The target is AP19, the clathrin coat assembly protein from the microsporidian Vairimorpha; the chain used here may be only one domain of it. AP19 proteins are small subunits of the adaptor complexes that help build clathrin coats.

Target sequence: MINKLLVFTENKETRIVRTYADTYTDDEIKEIILLEKDSNIIGDIIFKKFDDIYFCLVVKNENELYALGLINTLVETLNYKFPNLTDINFVYQFKEIYDIIDSMFVGGYVIQ

The site centers on a helix carrying D27, E28, E31, I32 and L35. Loops flank it: D22, Y24 and T25 on one side, E36, I42, G43 and D44 on the other, with K12 nearby. It is rich in acids, with greasy patches at I32, L35 and I42.

The binder is a nanobody, numbered straight along its chain rather than by an antibody scheme.

Starting binder: EVQLVESGGGLVQAGGSLRLSCVASGISLAGGRHAWYRQPPGNERDWVATIIDDKIAYADSVKGRFTVSRDNAKNTLYLQMNSLEPEDTATYYCWDNNKRIWGQGTLVTVSS

A model of the two together, with the target as the first chain:
């Protein structure tokens, strides 16, 4: 189960947030991730950096490698829709990005 | 019966120090994720600091001034607050992620 999806820049600017269940705050996640940015897993926080952008899932009772796979799938889907994906896409096309995210997750459950 | 009990709050002048305690019963604070949050008067609850196993993350506003520690023998989480400022005035709460419970809070008032 996915409790939260957070996408933020290296400068700590939030770009995308979906909270499906009560969990960490955005600032808490950012500071935890930036402590150990060479890792992909800190407890129930699963994350990966693409260029200057962090993609983060907070999970409950989920396999960590599966959660990393979900991040990769999201990034691949976004890159297909927005070739050469950059921060500009998150700033100007956030509604389309939220639509993609909402097609993958409903209430914290992954849509197959 | 699971409880978190905060103590150590009070009135202190700007530049002063306080040490807050969070004593747990019915759960162990050894390992896992625990946090300090605060709620300024009339405002929403803000994240202060989190301990995950041996790693500690702090909100930017308290870095270098606040220190979290844990005494597993006393089942107690501490927040050492130094160089206190009037904006640190808040009710401080201890949080346990596994049981998703708050303590009752302890009020800290920092005056000029």
């Amino acid at each position: 189960m996915i409790n939260k999806l957070l996408v933020f820049t290296e400068n700590k600017e939030t770009r995308i947030v979906r909270t499906y269940a009560d969990t960490y705050t955005d600032d808490e996640i950012k500071e935890i991730i930036l402590l150990e940015k060479d890792s992909n897993i800190i407890g129930d926080i699963i994350f990966k950096k693409f260029d200057d952008i962090y993609f983060c899932l907070v999970v409950k009772n989920e396999n960590e490698l599966y959660a990393l796979g979900l991040i990769n799938t999201l990034v691949e889907t976004l890159n297909y829709k927005f070739p050469n994906l950059t921060d500009i896409n998150f700033v100007y096309q956030f509604k389309e990005i939220y639509d993609i995210i909402d097609s993958m997750f409903v209430g914290g459950y992954v849509i197959q | 019966e699971v409880q978190l009990v905060e103590s150590g709050g009070g009135l202190v002048q700007a530049g002063g120090s306080l040490r807050l305690s969070c004593v747990a019963s019915g759960i162990s604070l050894a390992g896992g994720r625990h946090a300090w949050y605060r709620q300024p008067p009339g405002n929403e609850r803000d994240w202060v600091a989190t301990i995950i196993d041996d790693k500690i993350a702090y909100a930017d506003s308290v870095k270098g001034r606040f220190t979290v520690s844990r005494d597993n023998a006393k089942n107690t989480l501490y927040l050492q607050m130094n160089s206190l400022e009037p904006e640190d005035t808040a009710t401080y709460y201890c949080w346990d992620n596994n049981k998703r419970i708050w303590g009752q809070g302890t009020l800290v008032t920092v005056s000029s």

In the starting model, the binder's R33 (CDR1) pairs with the target's D44 and touches Y24. T50, I52, K55 and A57 (CDR2) line up along E28, I32, E36 and I42. Framework residues Y37 and W47 sit against the helix, while D60 and K63 form salt bridges with K12 and E31. In CDR3, R100 reaches the backbone of D22. Every structure and every binding result in these notes is computed; nothing has been measured.

Each variant is built on the incumbent, the best design so far, and judged against it.

R33→Y is predicted to leave the incumbent a far weaker binder. In the incumbent, R33 hydrogen-bonds to and stacks against the target's Y24 and forms a salt bridge with D44. With Y33 the model finds no placement it trusts. Tyrosine has no charge to offer D44, which probably costs something, though that alone may not explain so large a drop. The incumbent stays.

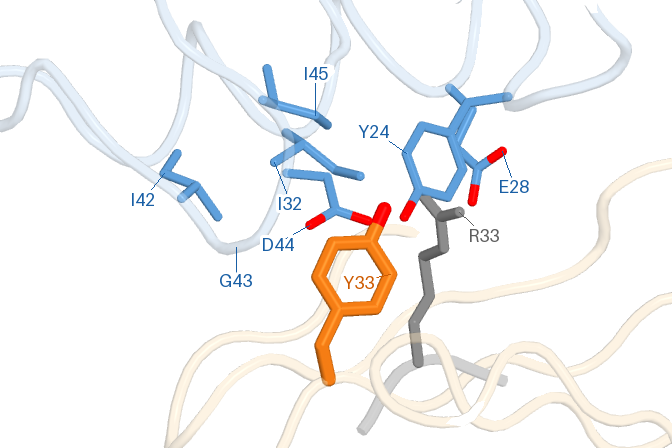
R33→Y, with the old side chain gray, the new one orange, and target residues Y24, E28, I32, I42, G43, D44 and I45 blue. The close-ups each come from a single predicted structure, whose polar contacts are dashed; the text follows the consensus of the predictions, so the two can differ.

For the binder in complex with AP19, the double variant T50→N, W95→P is predicted to be a strongly affinity-reducing change. T50, in CDR2, hydrogen-bonds to the target's E28 and rests on E28 and I32; W95, in CDR3, has no steady contact. Neither new residue settles into a reliable position. Asparagine is bulkier and more polar than threonine, a likely poor match for I32, but proline may also disturb the loop, and the two effects can't be separated. The incumbent stays.

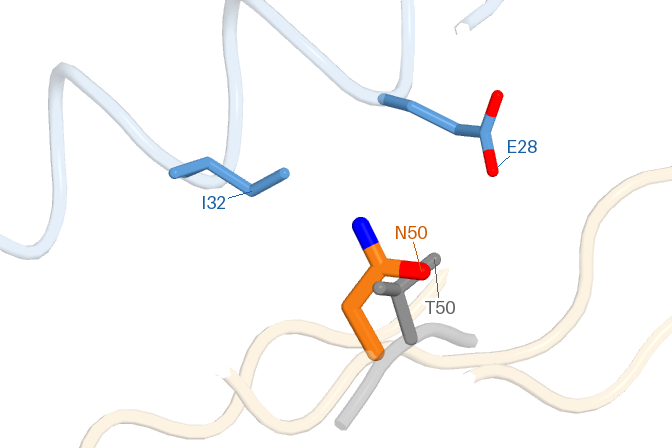
T50→N beside target residues E28 and I32.

Predicted affinity after T50→L with R100→K stands far below that of the incumbent. T50 bonds to E28 and covers I32, while R100 reaches the backbone of D22 with the target's K60, a like charge, close by. The variant's pose can't be trusted at either position. Leucine can't make the hydrogen bond to E28, a plausible part of the loss; the share due to lysine is unknown. The incumbent stays.

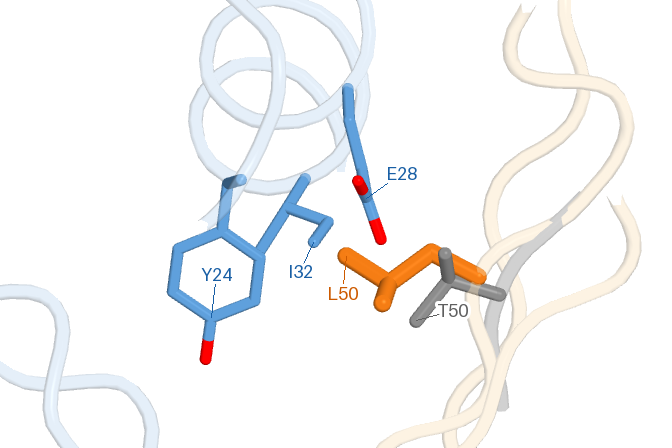
T50→L, laid onto the earlier design's pose, with target residues Y24, E28 and I32.

A57→M with Y58→K is predicted to leave a far weaker binder. Both residues are in CDR2: A57 fits against the target's E31 and I32, and Y58 only grazes E31. Neither replacement has a dependable modelled position. Methionine is much larger than alanine and may crowd the helix. Lysine's charge ought to suit E31, so charge doesn't explain the result. The incumbent stays.

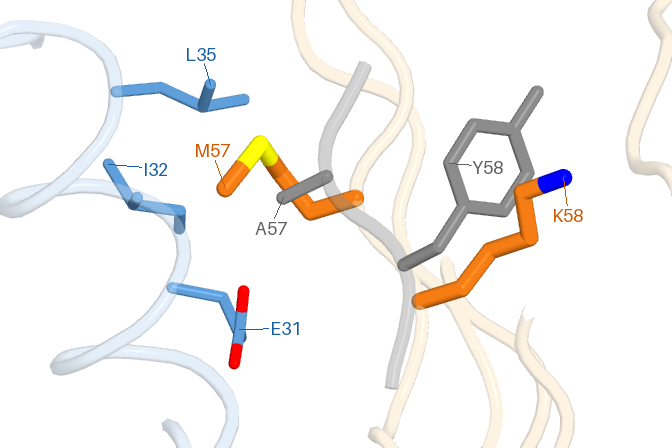
A57→M and Y58→K near target residues E31, I32 and L35.

For the binder in complex with AP19, the K55→R variant is predicted to be an affinity-reducing change. K55, in CDR2, lies against the target's E36; R55 has no clear modelled place. The positive charge is kept, so charge doesn't account for the loss, and the contacts offer no other reason. The incumbent stays.

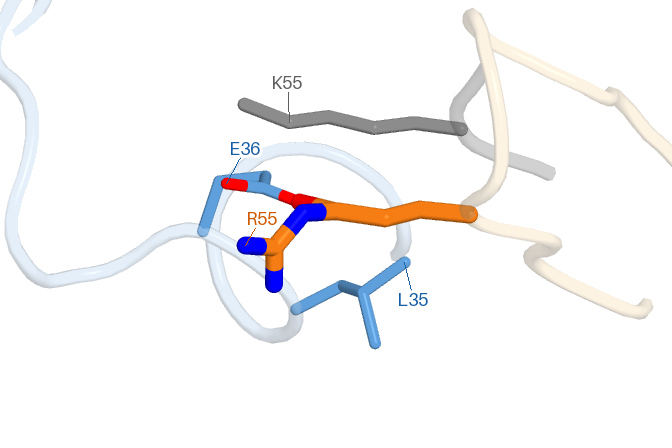
K55→R near target residues L35 and E36.

Predicted affinity after W95→R stands far above that of the incumbent. W95 has no steady partner on the target, whereas R95 forms a salt bridge with D22. Elsewhere in CDR3, N97 now rests on Y24 and hydrogen-bonds to E28, and R100 bonds to N3; R33 gives up its packing on Y24. A positive charge facing an acid is the likeliest source of the gain. This variant becomes the incumbent, and R95 is carried forward.

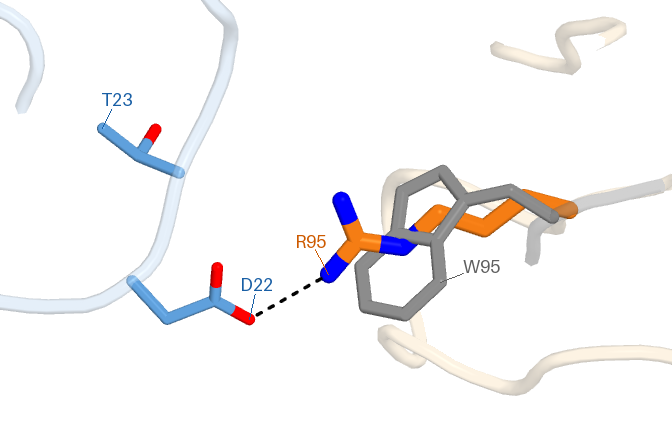
W95→R with target residues D22 and T23.

A35→R with T50→I is predicted to leave the new incumbent a far weaker binder. A35, in CDR1, only skims the target's E28; T50 bonds to E28 and covers I32. The model can't place either new side chain with confidence. Isoleucine can't hydrogen-bond to E28, and arginine is far larger than alanine, so either could be at fault. The incumbent stays.

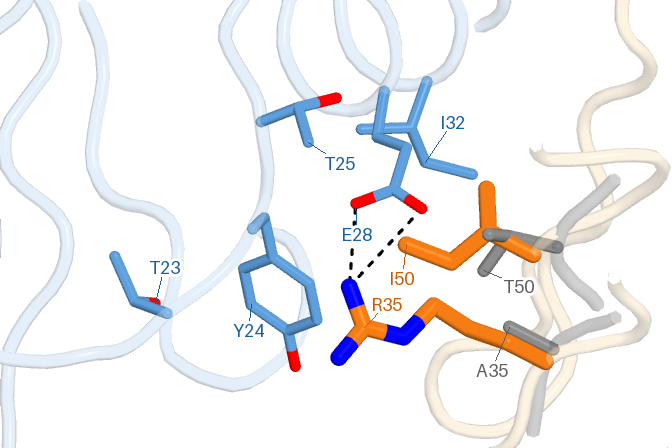
T50→I and A35→R with target residues T23, Y24, T25, E28 and I32.

For the binder in complex with AP19, the I56→Y variant is predicted to be an affinity-reducing change. I56, in CDR2, sits at the edge of the site with only a slight touch on L35, and Y56 does no better. The visible cost is next door, where T50 loses its packing on I32. The larger ring may nudge the loop. The incumbent stays.

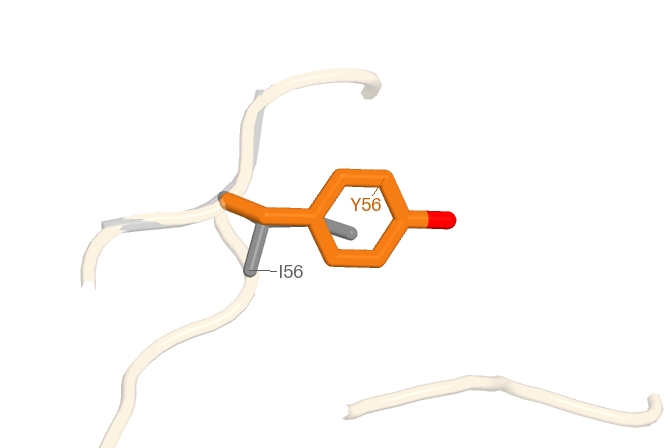
I56→Y, where no target residue is close enough to be drawn.

Predicted affinity after N97→L stands below that of the incumbent. N97, in CDR3, rests on the target's Y24 and bonds to E28; L97 packs on I42 instead, and the whole pose shifts. R33 now pairs with E36, but W47 and T50 both lose their hydrogen bonds to E28. Leucine has no polar group for E28, which likely favors the move. The incumbent stays.

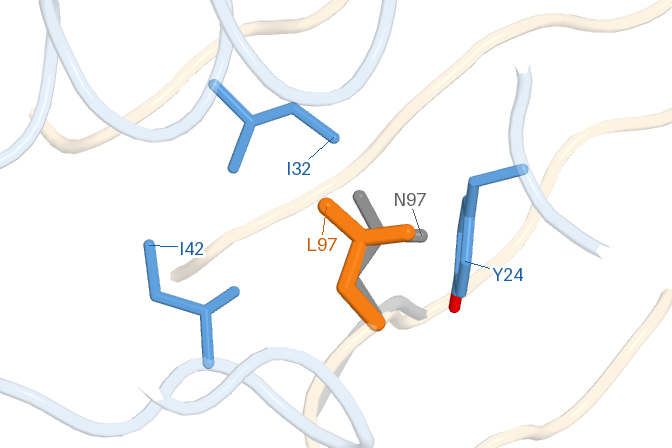
N97→L, with the old binder laid onto the new pose, and target residues Y24, I32 and I42.

R100→S is predicted to leave an equally good binder. R100, in CDR3, hydrogen-bonds to the target's N3 and to the backbone of D22, but sits near the like-charged K60. S100 merely brushes D22, while R95 picks up a hydrogen bond to the backbone of T23. Relief from K60 may offset the lost bonds. A tie changes nothing, so the incumbent stays.

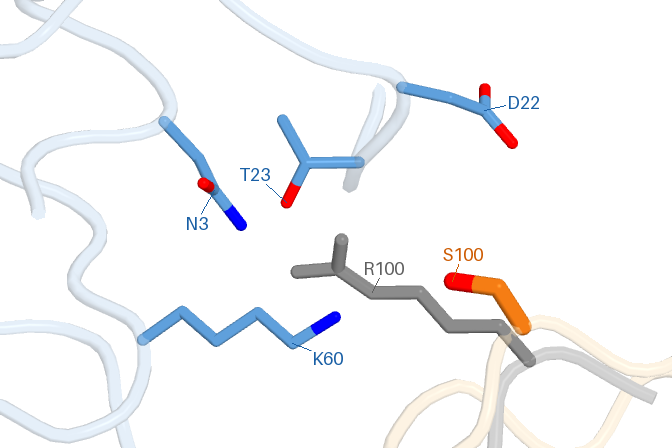
R100→S with target residues N3, D22, T23 and K60.

For the binder in complex with AP19, the R33→I, N97→Y variant is predicted to be an affinity-neutral change. R33 touches G43 and pairs with D44; I33 swaps that for packing on I42. Y97 keeps both of N97's contacts, with Y24 and E28. Greasy contact at I42 may make up for the lost charge pair, though with two mutations one could be masking the other. The incumbent stays.

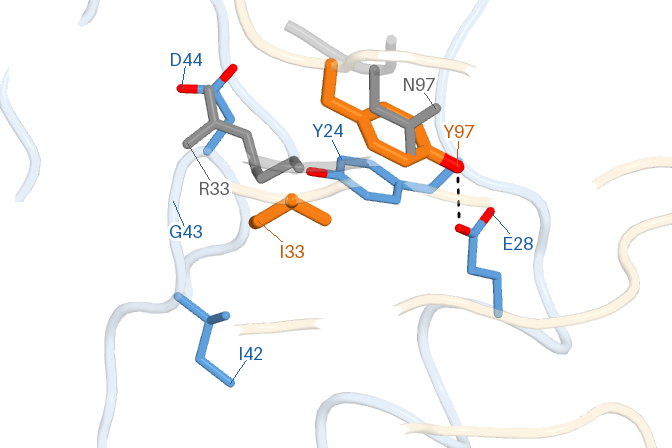
N97→Y and R33→I with target residues Y24, E28, I42, G43 and D44.

Predicted affinity after Y58→D stands below that of the incumbent. Position 58, in CDR2, only grazes the target's E31 before and after. T50, though, loses its packing on E28 and I32, and W47 its hydrogen bond to E28. Bringing a negative charge toward an acidic helix is a likely cause. The incumbent stays.

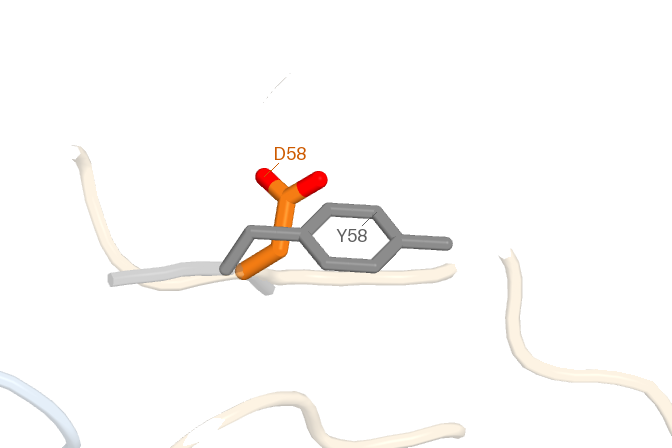
Y58→D, where no target residue is close enough to be drawn.

I52→Q is predicted to leave a far weaker binder. I52, in CDR2, packs on the target's I32 and I42, and Q52 has no position the model will vouch for. A polar side chain is a poor partner for two isoleucines, the probable reason for the drop. The incumbent stays.

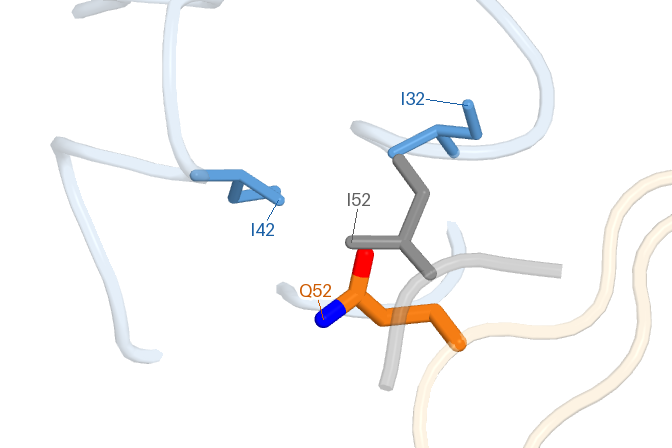
I52→Q with target residues I32 and I42.

For the binder in complex with AP19, the G31→T, R95→W variant is predicted to be an affinity-reducing change. Position 31, in CDR1, has no steady contact either way. At 95 the salt bridge with D22 disappears, and N97 and W47 lose their bonds to E28. Losing the charge pair is the likelier cause, in keeping with the gain when arginine first replaced tryptophan here. The incumbent stays.

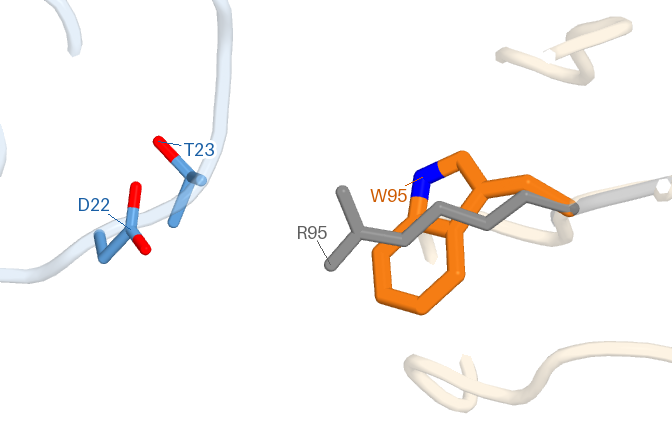
R95→W with target residues D22 and T23.

Predicted affinity after K55→Y stands level with that of the incumbent. K55 packs on and pairs with the target's E36; Y55 hydrogen-bonds to E36 and spreads over L35 and I42 as well. N97, however, loses its bond to E28. The wider aromatic contact probably balances the lost charge. The incumbent stays.

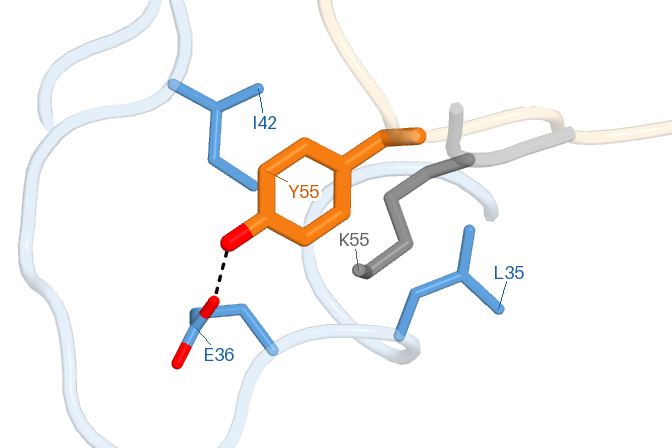
K55→Y with target residues L35, E36 and I42.

T50→R with Y58→E is predicted to leave a far weaker binder. T50 bonds to E28 and covers I32, and Y58 lies at the margin near E31. The pose is unreliable for both replacements. Arginine is much bulkier than threonine, and glutamate adds negative charge near E31; either could hurt, and the pair doesn't say which. The incumbent stays.

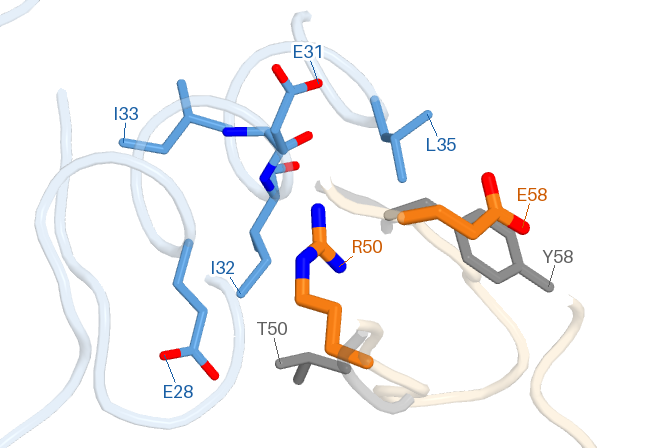
T50→R and Y58→E, laid onto the earlier design's pose, with target residues E28, E31, I32, I33 and L35.

For the binder in complex with AP19, the I52→L, R100→G variant is predicted to be an affinity-reducing change. L52 keeps I42 but loses I32, and G100 gives up every contact R100 had. T50 also loses its packing on E28. Since serine at 100 is predicted to cost nothing, the poorer fit of leucine is a fair suspect, but glycine's flexibility could matter too. The incumbent stays.

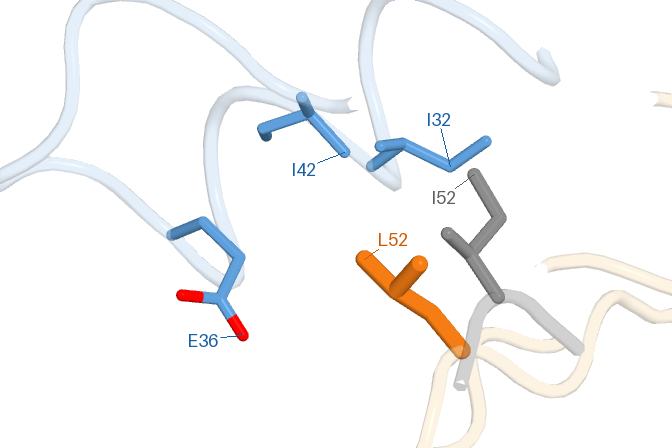
I52→L with target residues I32, E36 and I42.

Predicted affinity after K55→I with R100→Y stands above that of the incumbent. I55 trades the salt bridge with E36 for packing on E36 and I42. Y100 leaves N3 behind, packs on D22 and T23, and hydrogen-bonds to T23, while R95 also bonds to the backbone of T23. Added greasy contact at 55 and an uncharged ring near K60 both plausibly help, but their shares are unknown. This variant becomes the incumbent.

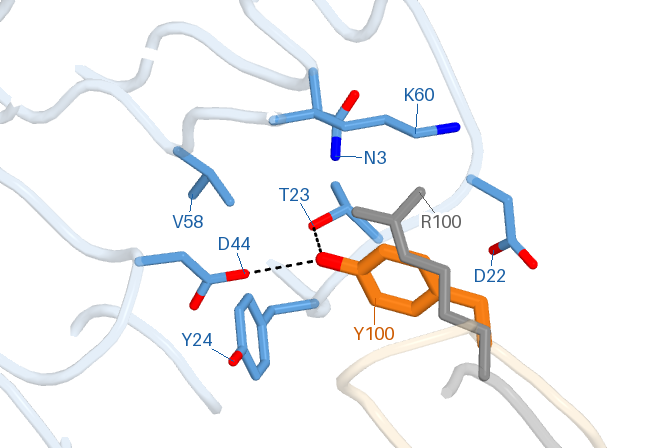
R100→Y with target residues N3, D22, T23, Y24, D44, V58 and K60.

That incumbent is the overall best, differing from the start by W95→R, K55→I and R100→Y, and predicted to bind far more strongly.

Final binder: EVQLVESGGGLVQAGGSLRLSCVASGISLAGGRHAWYRQPPGNERDWVATIIDDIIAYADSVKGRFTVSRDNAKNTLYLQMNSLEPEDTATYYCRDNNKYIWGQGTLVTVSS

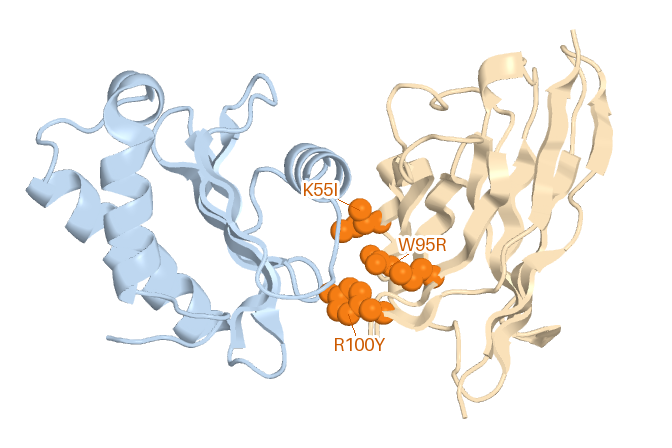
The whole final complex, target pale blue and binder pale orange, with the side chains that differ from the start as orange spheres.

What the predictions favor for this target is a small, well-fitted CDR2 over the helix and a CDR3 that answers the acidic loop. Position 95 wants arginine for D22, the clearest single gain. Position 50 wants threonine, small and able to bond to E28: asparagine, leucine, isoleucine and arginine all fail there, though always alongside another mutation. Position 52 wants isoleucine against I32 and I42; glutamine fails alone, and leucine loses in a pair. Position 55 doesn't need a charge: tyrosine holds level, and isoleucine belongs to a winning pair. Position 100 tolerates serine and does well with tyrosine in that same pair. N97 suits Y24 and E28 better than leucine does. R33 pairs with D44, but isoleucine in a level pair suggests the charge isn't indispensable. Y37, W47, D60 and K63 keep their contacts with the helix and K12, but are never tested.

The things to avoid are acids at 58, near E31, polar groups facing I32 and I42, and probably bulk at 57, where the evidence comes from one double mutation.